User: A phenylalanine on a helix of the target, cytidine deaminase from Oceanispirochaeta sp. M1, sits among the side chains of an 86-residue minibinder.

The target sequence is: MNMEELMEKARAAAEFSYSPYSKFRVGAALLCKNGEVITGTNIENRSFGLTVCAERNALGTALGKGITEFEALAVSCPDADYAVSPCGACRQVISEFTTDDFPISFQGDKGEVVNRTMSELFPDNALNELKD

The starting binder is: SKRRRLRAVARLIHRLYRLFMDYPQLQQNSEAMSVFEDIMADFAEYYDEQDMAILERMRRLMAELAEVLRDRPEVQQIYRELMAVQ

How do they meet?

Expert: That residue is target F48, contacted from the binder's first and third helices. The first helix also reaches target F24, Y82 and C87, while the third lies along the target loop from Y21 to K23. All structures and outcomes here are computed, not measured. Each step applies substitutions to the best design so far and is compared with it.

User: What does F43D do to the binder?

Expert: It is predicted to bind much more weakly. Binder F43, on the third helix, packs against target S22 and K23. With aspartate, no reliable bound arrangement emerges, suggesting that a small, charged group cannot replace the ring. F43 stays.

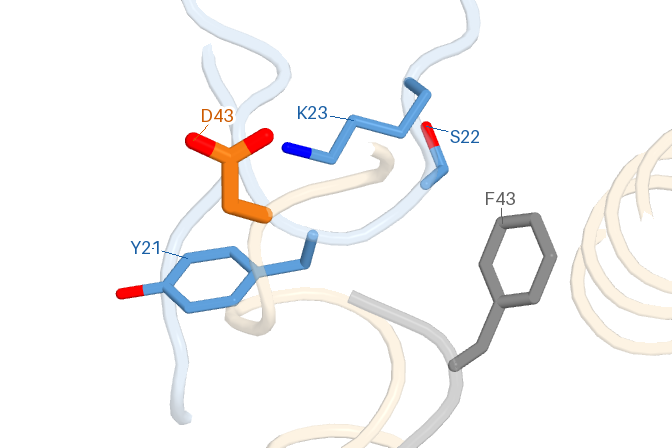
F43D laid onto the earlier design's pose near target Y21, S22 and K23, with the old side chain gray, the new one orange and target residues blue. Throughout, dashed lines are the polar contacts of just the one model drawn; only those that persist from model to model count as bonds in the text.

User: And F36I, on the same helix?

Expert: Predicted affinity is higher. Isoleucine touches target F48 as the phenylalanine did, while binder F20 and M21 now reach F48 too, and M21 meets target C87. The smaller side chain may let its neighbors close in. F36I is carried forward.

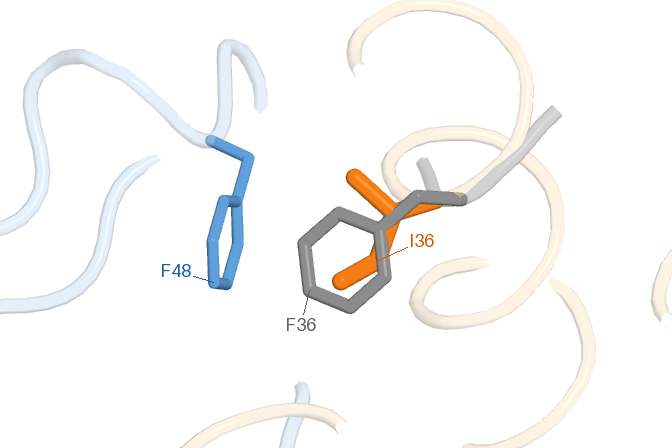
F36I beside target F48.

User: What about R18N, on the first helix?

Expert: This is expected to reduce affinity. Arginine hydrogen-bonds to the backbone of target S85 and lies against C87. Asparagine, probably too short for that reach, touches target F24 instead. Binder Y17 also trades its hydrogen bond with target E44 for one with N42. R18 remains.

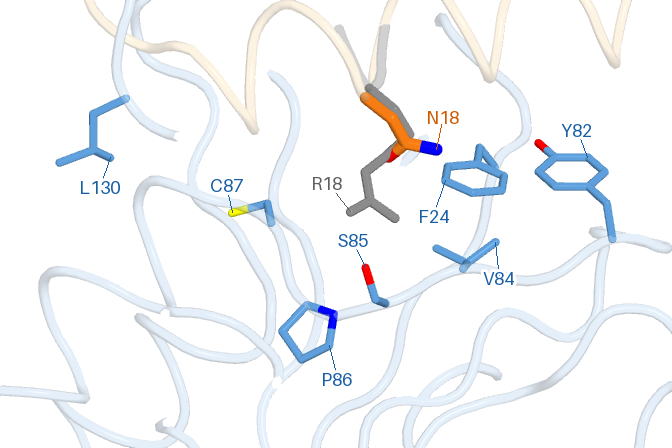
R18N with target F24, S85, P86 and C87.

User: How does H14M+F20I fare?

Expert: Predicted affinity is far lower. On the first helix, methionine keeps the histidine's packing on target F24 and Y82 but lacks its hydrogen bond to Y82, while isoleucine still touches target F48. Some contacts appear elsewhere, but binder M21 leaves F48 and R18 leaves target C87. The substitutions cannot be judged separately, and neither is kept.

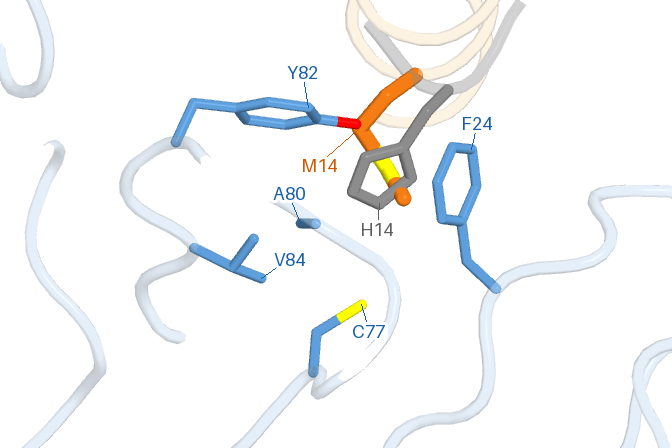
H14M near target F24, Y82 and V84.

User: What happens with R15Y?

Expert: The variant is predicted to bind more weakly. Binder R15, on the first helix, has no stable contact with the target, whereas tyrosine reaches target A126 and L130. Binder Y17 loses its hydrogen bond to target E44, so the added packing may come at a cost elsewhere. R15 stays.

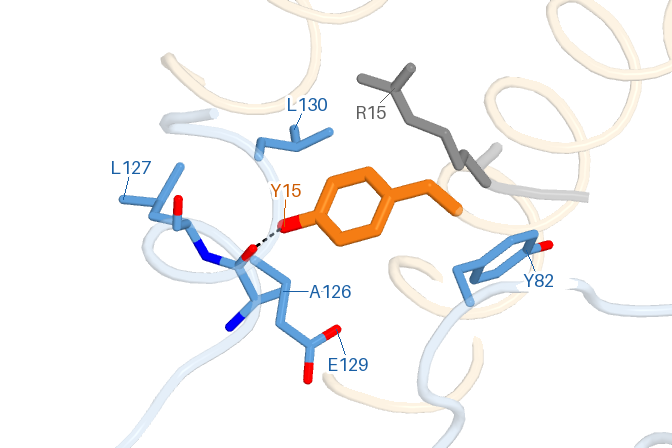
R15Y near target A126 and L130.

User: And A10H, earlier in that helix?

Expert: It is expected to enhance affinity. Alanine makes no lasting contact, but histidine hydrogen-bonds to the backbone of target S22 and rests against K23 and F24. A polar ring plausibly suits a loop offering both backbone and side-chain surface. A10H joins the best design so far.

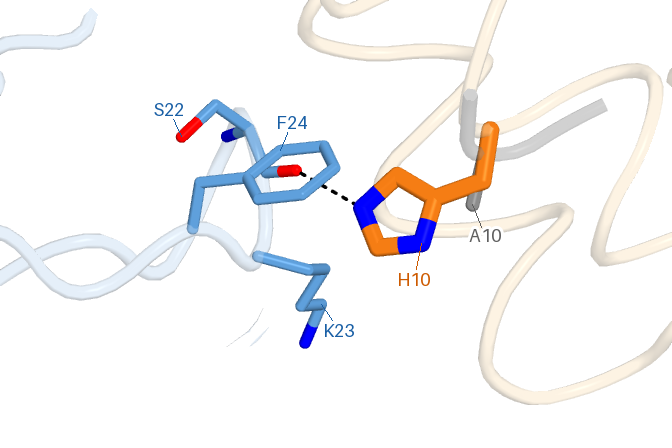
A10H beside target S22, K23 and F24.

User: What follows from H14E+D71R?

Expert: Predicted affinity is lower. Glutamate keeps the contact with target F24 and the hydrogen bond to Y82, but loses the histidine's packing on Y82 and V84. Binder H10 also comes away from F24. In a binder loop, D71 only grazes target D132, and arginine finds no consistent partner. Either substitution could be responsible, and both are dropped.

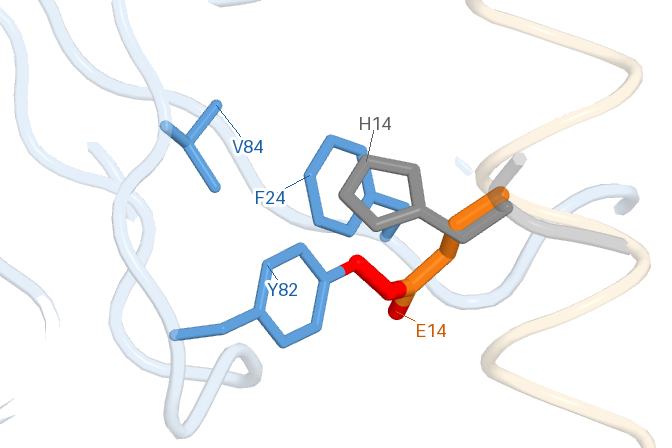
H14E with target F24, Y82 and V84.

User: What does M21D do?

Expert: It is expected to reduce affinity sharply. Binder M21, late in the first helix, touches target F48 and C87 and shares a backbone hydrogen bond with A89. Aspartate keeps the last two but loses F48. Binder M40 leaves F48 as well, and E37 and D38 lose target R46. A charge is probably unwelcome in this hydrophobic cluster, so M21 stays.

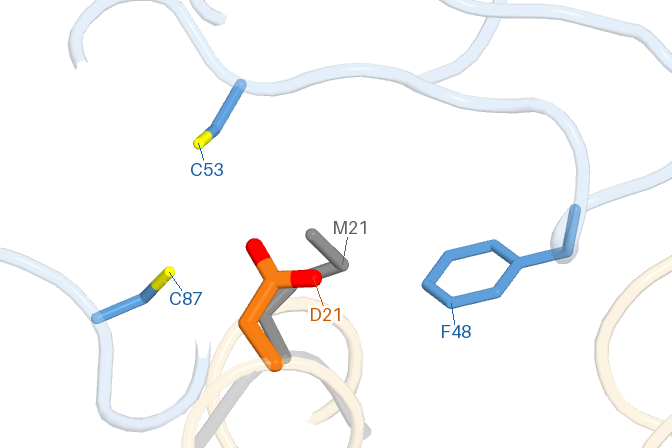
M21D near target F48, C53 and C87.

User: How about E37Q, on the third helix?

Expert: This variant is predicted to bind far more weakly. Like glutamate, glutamine packs on target S47 and F48 and hydrogen-bonds to the F48 backbone. However, the hydrogen bond from its own backbone to target R46 disappears, as do the contacts of binder D38 and A41 with R46 and of M40 with F48. Negative charge here may help seat the helix. The substitution is discarded.

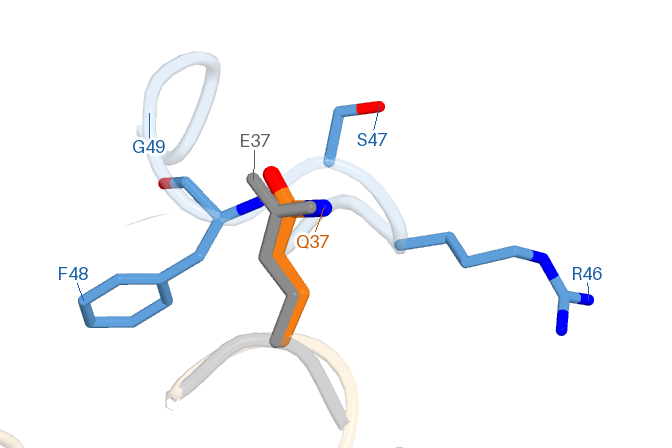
E37Q beside target R46, S47 and F48.

User: What is the result of H14W?

Expert: Predicted affinity is lower. Tryptophan still touches target F24 and Y82 and adds S22, but loses V84 and the hydrogen bond to Y82. Its double ring may be too bulky for this space. H14 remains.

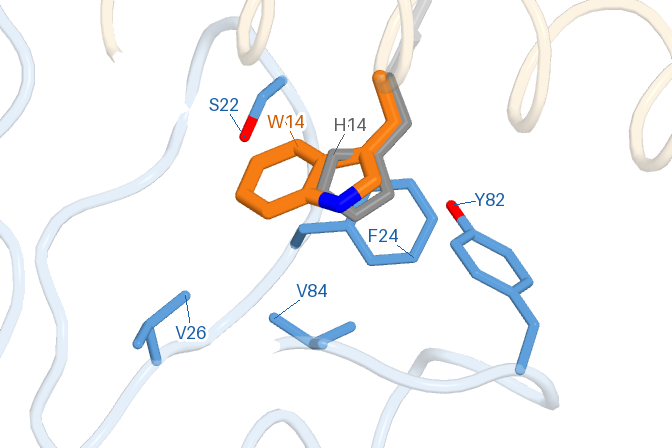
H14W among target S22, F24, Y82 and V84.

User: And R11Y+E37D?

Expert: The pair is predicted to bind more tightly. On the first helix, tyrosine gives up the arginine's salt bridge with target D81 but still packs on Y82. Aspartate retains the negative charge, the S47 contact and the hydrogen bonds to target R46 and the F48 backbone, though it no longer packs on F48. These contacts do not explain the gain, and neither substitution can be credited alone. Both are carried forward.

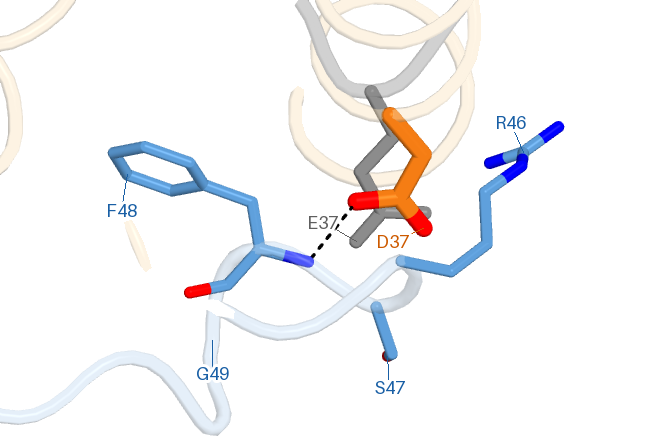
E37D beside target R46, S47 and F48.

User: What does F43L do?

Expert: Predicted affinity is much lower. Leucine touches target S22 but loses K23, and a regained hydrogen bond between binder Y17 and target E44 does not compensate. Together with F43D, this suggests that hydrophobicity alone is insufficient and that the ring's broad face matters. F43 stays.

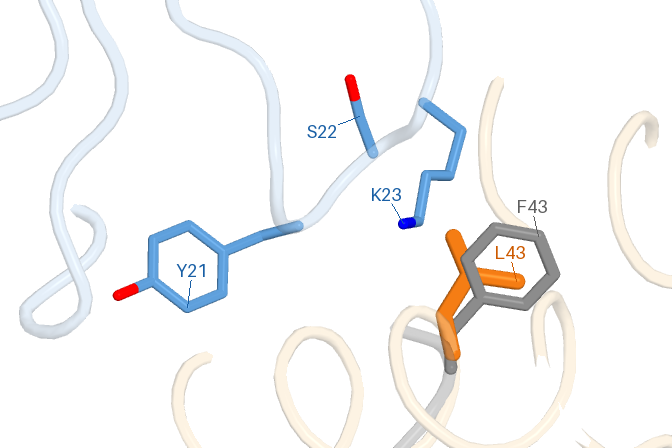
F43L near target Y21, S22 and K23.

User: What about A41L, on the same helix?

Expert: Predicted affinity is about the same. Alanine touches target R46, whereas leucine meets target Y21, and binder D37 and D38 lose their bonds to R46. The new packing may offset that, or those bonds may matter little, in which case their loss would not explain the E37Q result. A41 is retained.

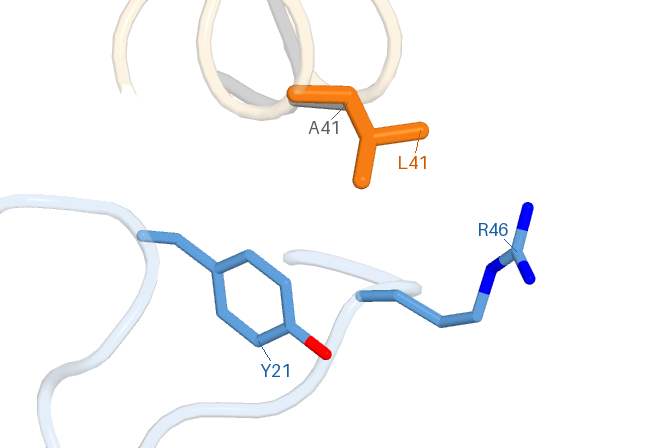
A41L with target Y21 and R46.

User: How does H14F compare?

Expert: It is expected to leave affinity essentially unchanged. Phenylalanine reproduces the histidine's packing on target F24, Y82 and V84 without the hydrogen bond to Y82, so that bond seems dispensable. It is not adopted.

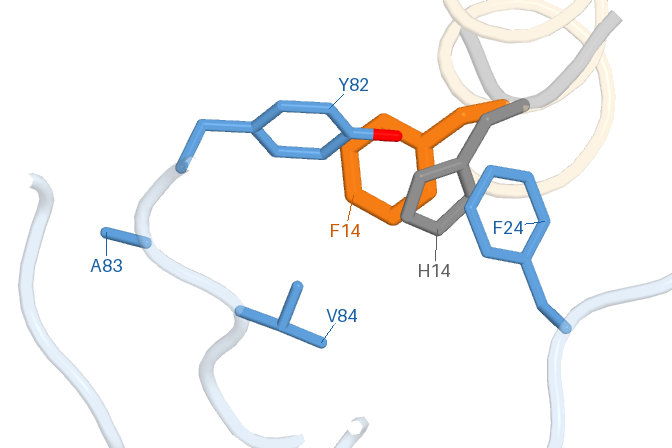
H14F among target F24, Y82 and V84.

User: And Y23H?

Expert: The variant is predicted to bind about as tightly. Neither side chain makes a lasting contact with the target from this binder loop, which fits the lack of effect. Y23 stays.

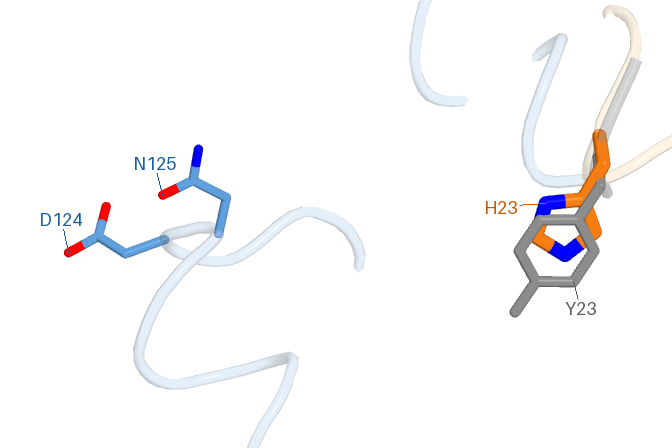
Y23H with target D124 and N125.

User: What happens with H14G?

Expert: Predicted affinity hardly changes. Glycine loses the histidine's packing and hydrogen bond, only brushing target F24 and Y82, while binder R18 gains a hydrogen bond to target S85. That bond may compensate, but a ring here is apparently not essential. The drop with tryptophan therefore looks more like poor fit than lost contacts. H14 is retained.

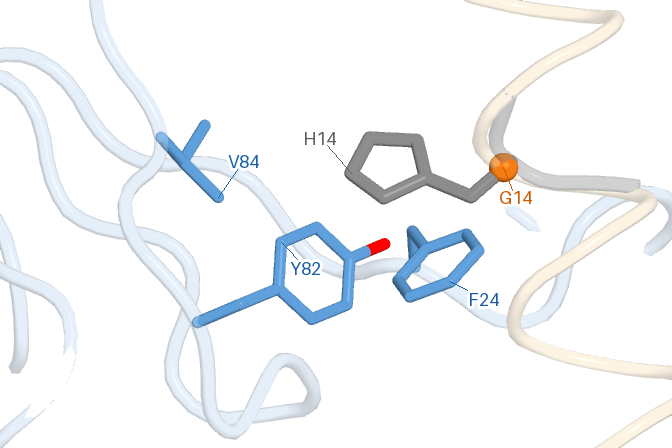
H14G near target F24, Y82 and V84.

User: Which design is best overall, and what does this target want?

Expert: The best combines A10H+R11Y+F36I+E37D. It is predicted to bind much more tightly than the starting binder, with a confidently modelled interface.

Its sequence is: SKRRRLRAVHYLIHRLYRLFMDYPQLQQNSEAMSVIDDIMADFAEYYDEQDMAILERMRRLMAELAEVLRDRPEVQQIYRELMAVQ

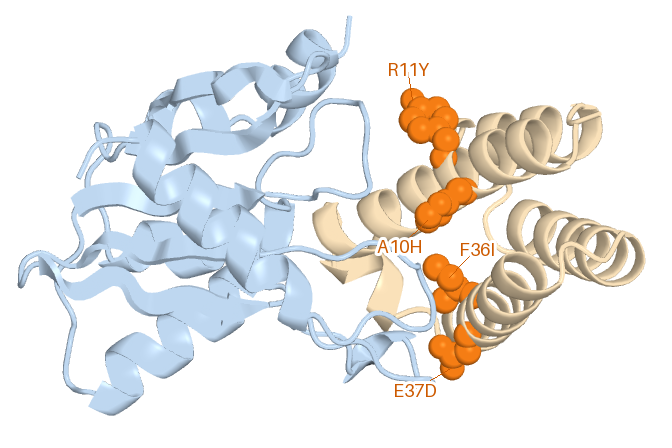
The final complex, with the target pale blue, the binder pale orange and side chains that differ from the start shown as orange spheres.

Expert: The predictions favor a hydrophobic cluster around target F48, formed by binder Y17, F20, M21, M33 and I36. Isoleucine is preferred to phenylalanine at 36, and methionine to aspartate at 21. Along the target loop from S22 to F24, they favor an aromatic ring at binder 43 and a histidine at 10 that reaches the backbone.

Binder 18 appears to need arginine's reach toward target S85 and C87. Binder 37, beside target R46 and S47, seems to want an acid, although aspartate there is favored only in combination with Y11, which lies against target Y82. Binder 14 tolerates histidine, phenylalanine or glycine, and the substitutions at 23 and 41 make little difference.

The predictions argue against aspartate or leucine at binder 43, aspartate at 21, glutamine at 37, asparagine at 18, tryptophan at 14 and tyrosine at 15, even where the new side chain adds a contact.